Client: My target is the preprotein translocase subunit SecA from Bacillales, possibly just one domain of it.

Target sequence: MFAVHFMEKNMVILTQVLRDIPSIDDDLKIKGRKGKVINVQETEENGIQVQVEFEKVVDKSKTSVKDLGKKKRK

Starting nanobody: QVQLQESGGGLVQAGGSLRLSCAASGRTISGYNVGWYRQAPGKEREFVATIDTDGDTNYADSVKGRFTISRDNAKNTVYLQMNSLKPEDTAVYYCAATNLDIIFISGGFASLWQYWGQGTQVTVSS

Predicted starting complex, target first:
Amino acid sequence: MFAVHFMEKNMVILTQVLRDIPSIDDDLKIKGRKGKVINVQETEENGIQVQVEFEKVVDKSKTSVKDLGKKKRK
Amino acid sequence: QVQLQESGGGLVQAGGSLRLSCAASGRTISGYNVGWYRQAPGKEREFVATIDTDGDTNYADSVKGRFTISRDNAKNTVYLQMNSLKPEDTAVYYCAATNLDIIFISGGFASLWQYWGQGTQVTVSS
């Protein structure tokens, strides 16, 4: 069992106890955000730091066009 | 404890279609991320598709456009619709579920999936 700290830049966004450690280039989704493992570093005491580069959420921009002007305005 | 049971596998000719079902029991599936994996003889288990609790889907490139994952929380079931089947789709198909805030959508990192079904054989003949 490893304490795996998933990080965006220098910020831990999720800590999970896992049987295995992620590999570089693994694709994952954390709390609805898609990302890729770009670095894995072991720390002391069975700690693992996993750096994740998250993709931009493109699909959410499409929703605003459909809602224009017909939703509950006026 | 969630128990998962796949069904709908079988023999089908290339170009054909098949729909797999993953029926959950013990608990409702609505709070779980669900994925389909497959394993051909002599190969590692391969990611196929996922659907999260919000209904967002992800697919392996090899099945994108041909397979569709869906969920019906009222029936406590997840489906994998497989169209335009090819011989290379031949494998045992497994459904898996997790309520963790993370899923892996590529690679062989299957330990994040907490519950697995027994598998259903899909055979695509040429």

Where does the nanobody sit?

Consultant: On a site made mostly of strands. The binder's CDR3 pairs backbone to backbone with target D27, K29 and K31, and rests side chains on nonpolar target residues including F6, L14, L18, P22, L28 and I30. In CDR2, D52 and D56 form salt bridges with target K29. Numbering is sequential along each chain, not by an antibody scheme. Every structure and outcome here is computed, and nothing is measured.

Client: The first round is I102V, in CDR3, where the isoleucine touches target F6, L14 and I30. Does it bind more strongly than the parent, meaning the best design so far?

Consultant: No, predicted binding about matches the parent's, so I102 stays. Valine keeps those contacts and adds target L28, which suggests a slightly smaller branched side chain also fits.

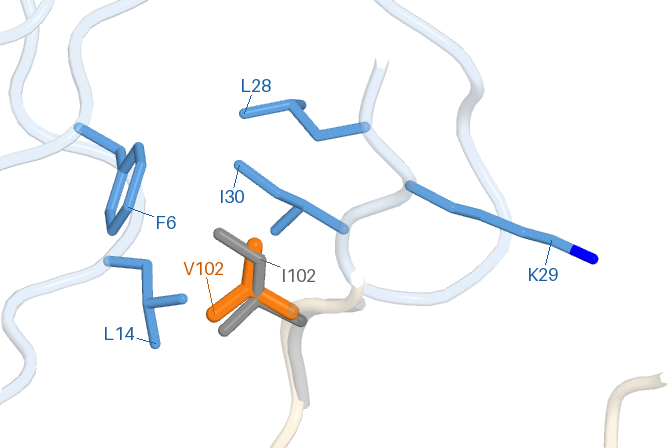
I102V near target F6, L14, L28 and I30, with the old side chain gray, the new one orange and target residues blue. The close-ups each come from a single predicted structure, whose polar contacts are dashed; the description keeps to bonds found in a majority of the models.

Client: CDR3's I105 pairs with the backbone of target D27 and lies against D27 and L28. Does I105L improve or worsen binding?

Consultant: It improves predicted binding greatly, and L105 joins the parent. Leucine keeps those contacts and also reaches target K29, although binder S106 loses its backbone pairing with D27. Branching farther from the backbone may fit this strand better.

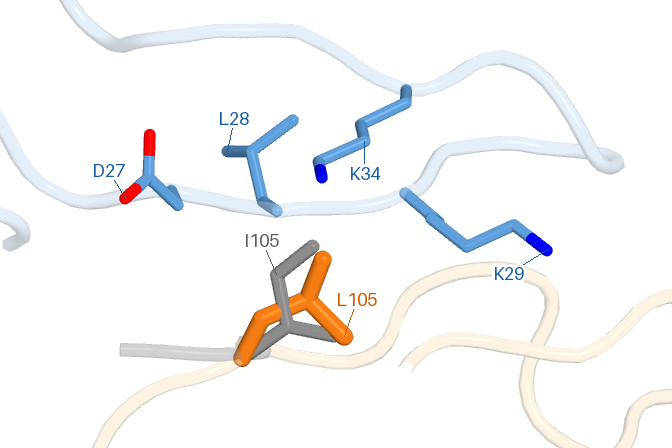
I105L beside target D27, L28, K29 and K34.

Client: I103 in CDR3 leans on target K29 and pairs with its backbone. What happens with I103L?

Consultant: Predicted binding improves, so L103 is carried forward. The backbone bond stays, the packing against K29 goes, and binder D54 gains a salt bridge to that lysine. Leucine may leave it freer to meet the CDR2 aspartates.

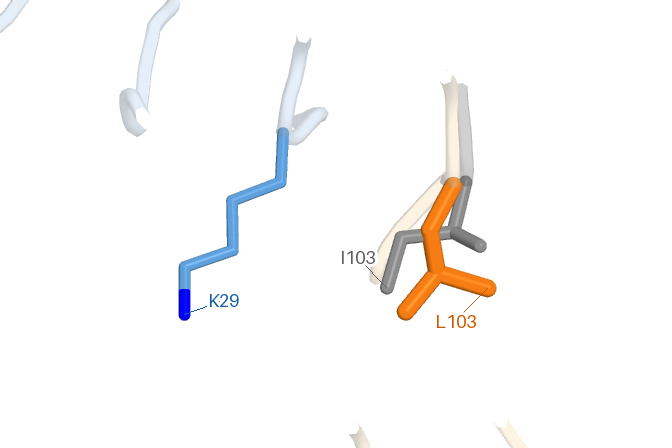
I103L beside target K29.

Client: Back to binder I102, nestled against target F6, L14 and I30. Is I102N worth synthesizing for tighter binding?

Consultant: No, it is predicted to bind far worse. The nanobody cannot be placed reliably, so there are no new contacts to describe. A polar amide probably suits this greasy patch poorly.

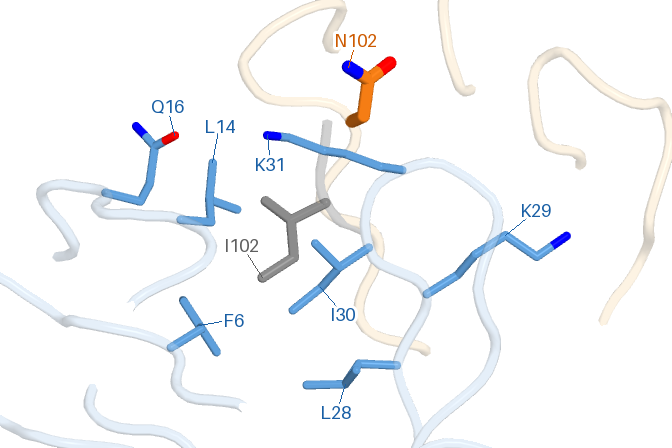
I102N among target F6, L14, Q16 and I30.

Client: In the current parent, L105 pairs with target D27 and touches D27, L28 and now K34. Does binding rise after L105Q?

Consultant: No, it is predicted to fall steeply. Glutamine holds on to D27 but loses L28 and K34, so leucine's nonpolar packing is likely missed.

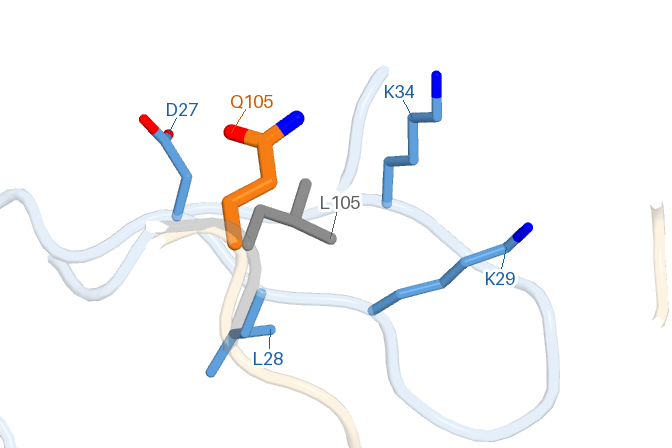
L105Q beside target D27, L28 and K34.

Client: L105R replaces that same leucine against target D27, L28 and K34. Would you keep it or drop it?

Consultant: Drop it; modelled binding suffers. Arginine retains only the D27 contacts and brings a positive charge near target K34. Lost packing and repulsion may both contribute.

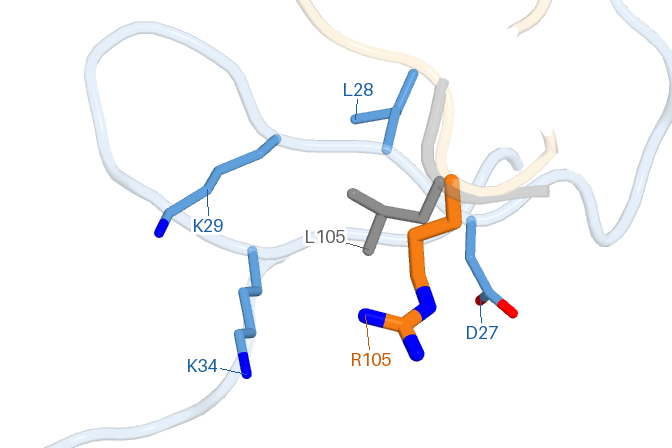
L105R beside target D27, L28 and K34.

Client: F104 in CDR3 sits among target F6, P22, D26 and L28. Does F104R bring stronger binding than the parent's?

Consultant: No, predicted binding weakens sharply, and no dependable arrangement of the complex emerges. A charged, flexible chain is probably a poor substitute for a ring in this largely nonpolar spot.

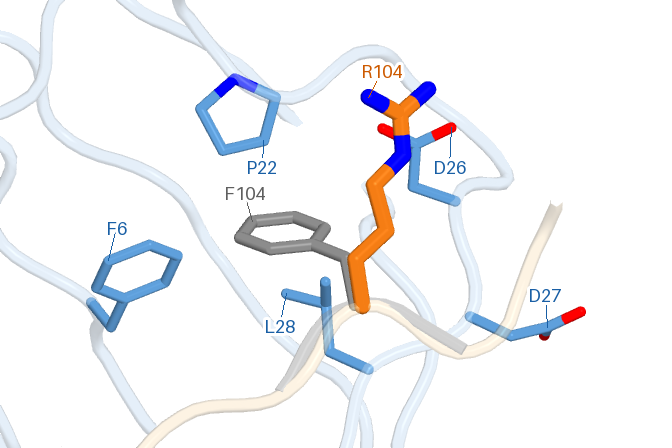
F104R among target F6, P22, D26 and L28.

Client: Can you tell me whether L105T, at the leucine touching target D27, L28 and K34, improves or worsens binding?

Consultant: It worsens predicted binding. Threonine keeps the backbone pairing and adds a hydrogen bond to D27's backbone, but the packing disappears. The extra bond apparently fails to compensate.

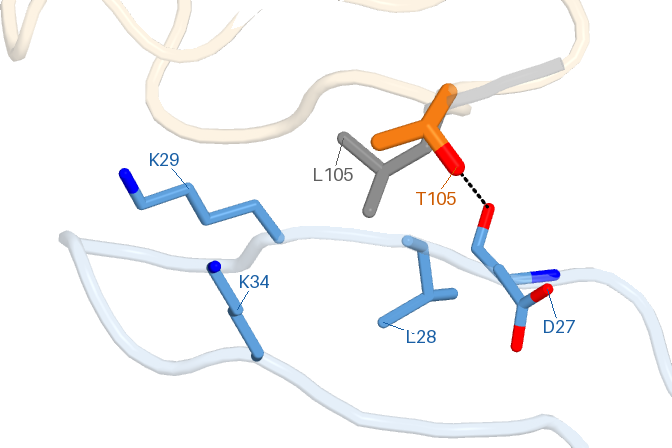
L105T beside target D27, L28 and K34.

Client: CDR3's D101 rests on target K31 and pairs with its backbone. What happens when the binder carries D101N?

Consultant: Binding is expected to deteriorate. Asparagine makes the same contacts, so they don't explain it. Losing a negative charge near the lysine is one possibility, though no salt bridge is modelled there.

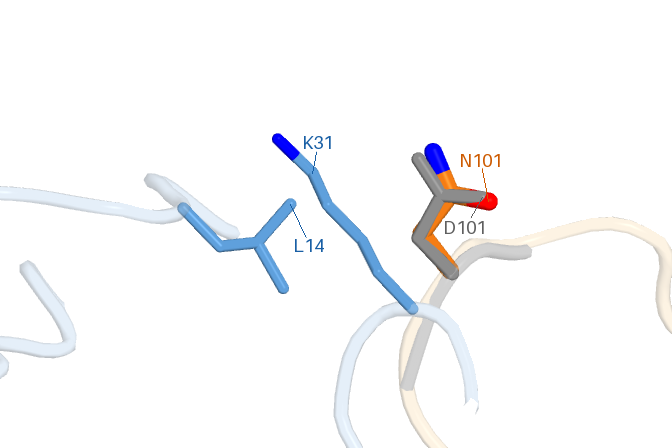
D101N near target L14 and K31.

Client: I102F puts a ring where the isoleucine meets target F6, L14 and I30. Is that variant worth making?

Consultant: No, its computed binding is far worse, and its position on the target is uncertain. The ring may be too bulky. Taken with valine and asparagine, this suggests a need for something both compact and nonpolar.

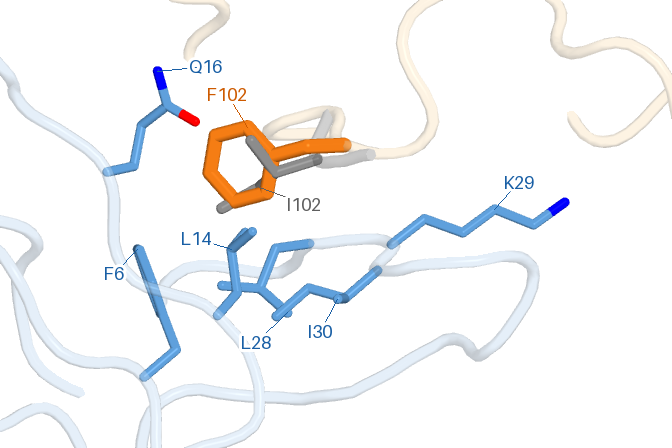
I102F among target F6, L14, L28 and I30.

Client: This round, F104I removes the ring that contacts target F6, P22, D26 and L28. Tell me whether binding rises.

Consultant: No, it falls a long way in the prediction. Isoleucine reaches only L28. Other contacts shift too, including loss of the bridge from binder D54 to target K29. Being nonpolar seems insufficient here without the ring's breadth.

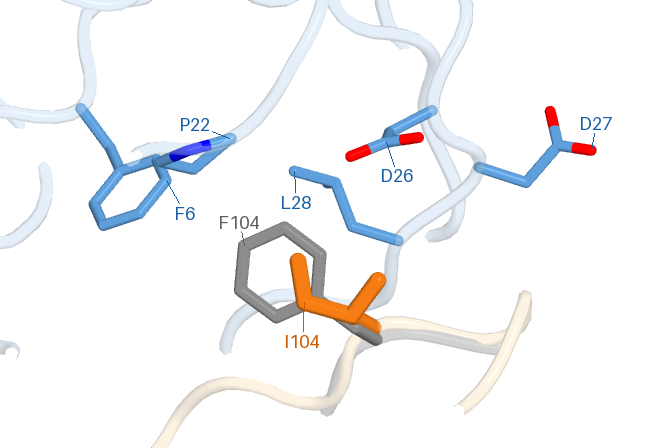
F104I among target F6, P22, D26 and L28.

Client: Farther along CDR3, L112 lies on target Q16 and L18. Would you keep L112A?

Consultant: Drop it; predicted binding suffers badly. Alanine only grazes L18, and amid several rearrangements binder D54 again loses its bridge to target K29. Leucine's length probably anchors this end of the loop.

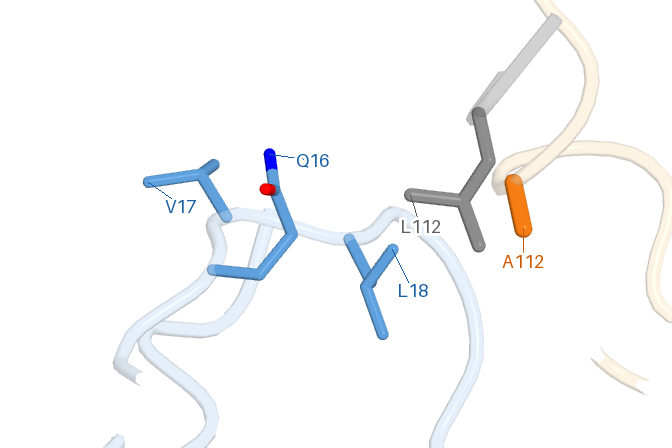
L112A beside target Q16, V17 and L18.

Client: S106 in CDR3 now just brushes target D27. Does S106Y strengthen binding?

Consultant: No, computed binding is about level with the parent's, and serine stays. Tyrosine makes fuller contact with D27, apparently for no net benefit.

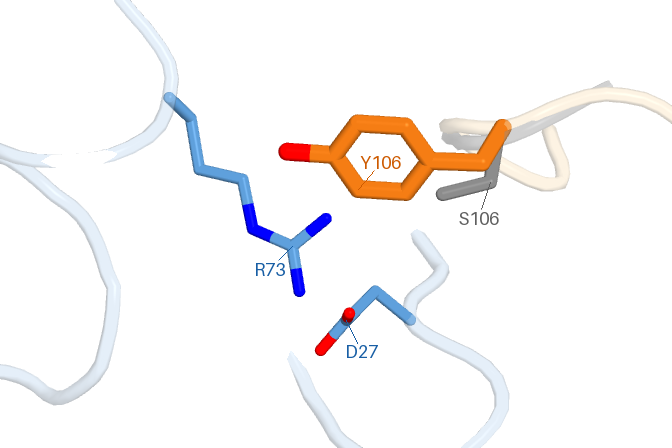
S106Y with target D27 and R73.

Client: Binder L105 has its backbone bond to target D27 and its packing against D27, L28 and K34. Does L105P help or hurt?

Consultant: It hurts predicted binding. Proline still touches D27 and L28 but loses K34 and, having no amide hydrogen, the backbone bond. Those losses likely outweigh a new salt bridge from binder D56 to target K34.

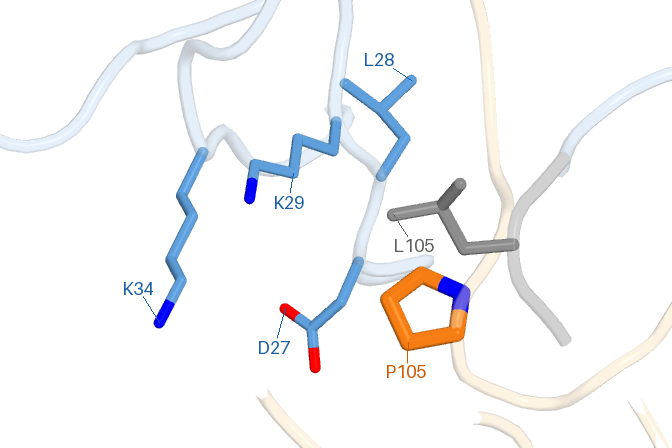
L105P beside target D27, L28 and K34.

Client: CDR3's S111 sits against target R19. What does the substitution S111G do to binding?

Consultant: Binding is expected to deteriorate severely. Glycine makes no lasting contact, and binder L112 loses touch with target Q16. Added flexibility may unsettle this stretch of the loop.

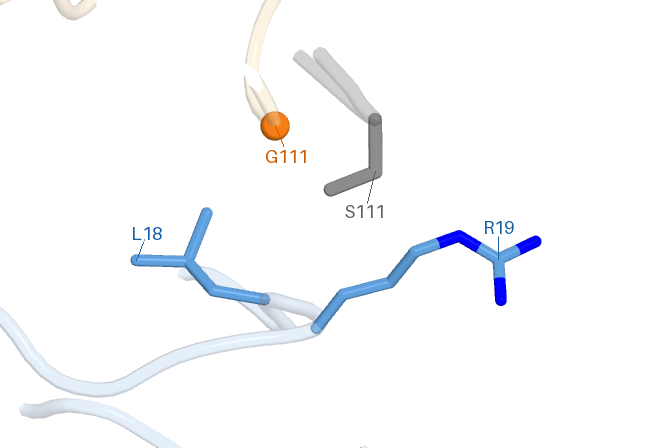
S111G beside target L18 and R19.

Client: G108 in CDR3 has no consistent contact with the target. Is G108Q worth synthesizing?

Consultant: Yes, likely so: predicted binding improves, and Q108 enters the parent. Glutamine forms a hydrogen bond with target D26, plausibly helping by reaching a polar partner that glycine cannot.

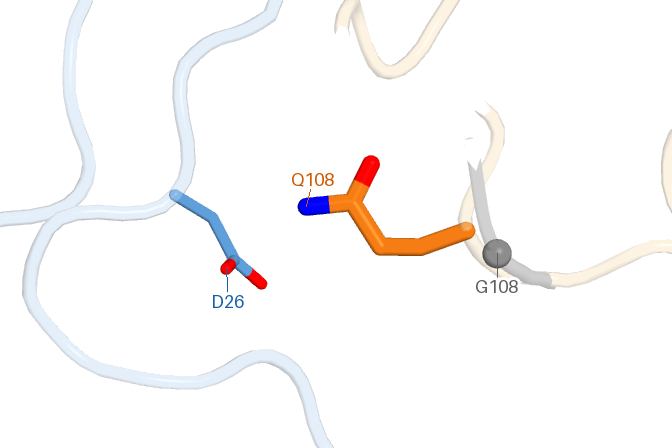
G108Q beside target D26.

Client: L100 in CDR3 only skims target Q16. Does binding rise after L100G?

Consultant: No, modelled binding falls. Glycine has no stable target contact, while binder D101 picks up target L14. Such small changes explain little; leucine may help hold the loop's shape.

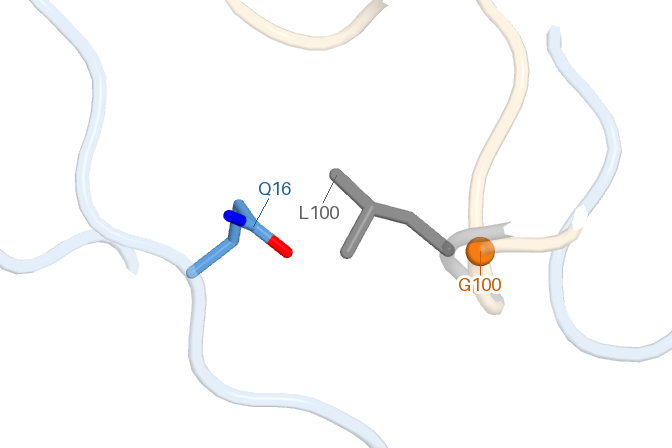
L100G near target Q16.

Client: L105M offers an unbranched chain where leucine meets target D27, L28 and K34. Keep it or drop it?

Consultant: Drop it; binding is predicted to suffer. Methionine preserves the backbone bond and the packing on D27 and L28, but touches target K29 instead of K34. Since isoleucine also trails leucine, shape seems to matter beyond nonpolar character.

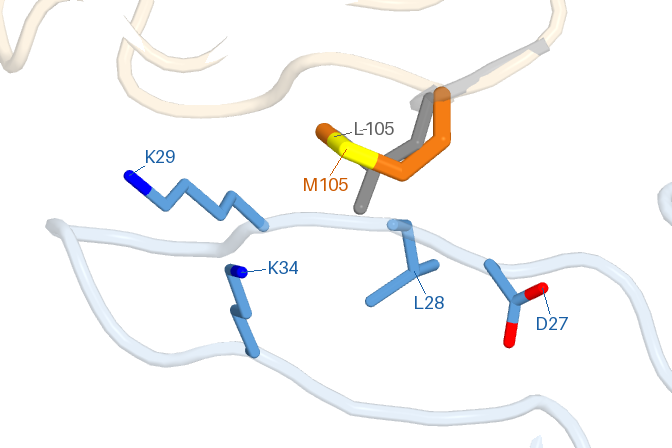
L105M beside target D27, L28, K29 and K34.

Client: Which design is best overall?

Consultant: The one carrying I103L, I105L and G108Q. It is predicted to bind far better than the start, with a confidently modelled interface.

Its sequence: QVQLQESGGGLVQAGGSLRLSCAASGRTISGYNVGWYRQAPGKEREFVATIDTDGDTNYADSVKGRFTISRDNAKNTVYLQMNSLKPEDTAVYYCAATNLDILFLSGQFASLWQYWGQGTQVTVSS

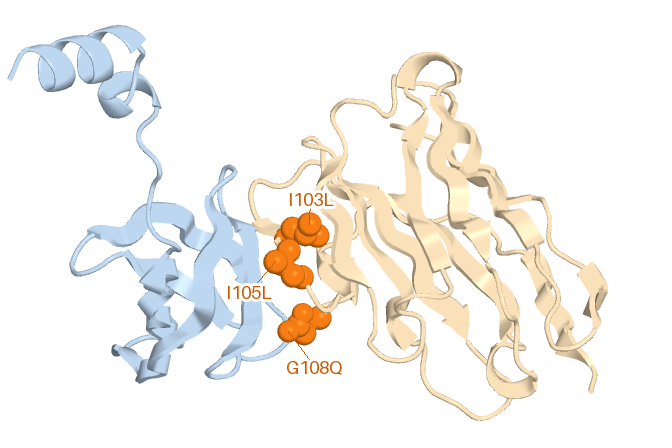
The whole final complex, with the target pale blue, the binder pale orange and the side chains from I103L, I105L and G108Q as orange spheres.

Client: So what does this target want from a binder?

Consultant: The predictions favor a CDR3 whose backbone at 101, 103 and 105 pairs with target K31, K29 and D27, supported by closely fitted nonpolar side chains. In the binder, that means isoleucine or valine at 102, phenylalanine at 104, and leucine at 103, 105 and 112. Binder F109 also covers target L18 and the D20 to P22 loop, though no substitution tests it.

Around that core, they favor aspartate at 101 near target K31 and glutamine at 108 for target D26, with the CDR2 aspartates gathered at target K29. Binder position 106 accepts serine or tyrosine.

They argue against a polar or bulky residue at 102, losing the ring at 104, shortening 112, and glycine at 100 or 111. At 105, they disfavor polar or positive side chains and proline, and even isoleucine and methionine fall short of leucine.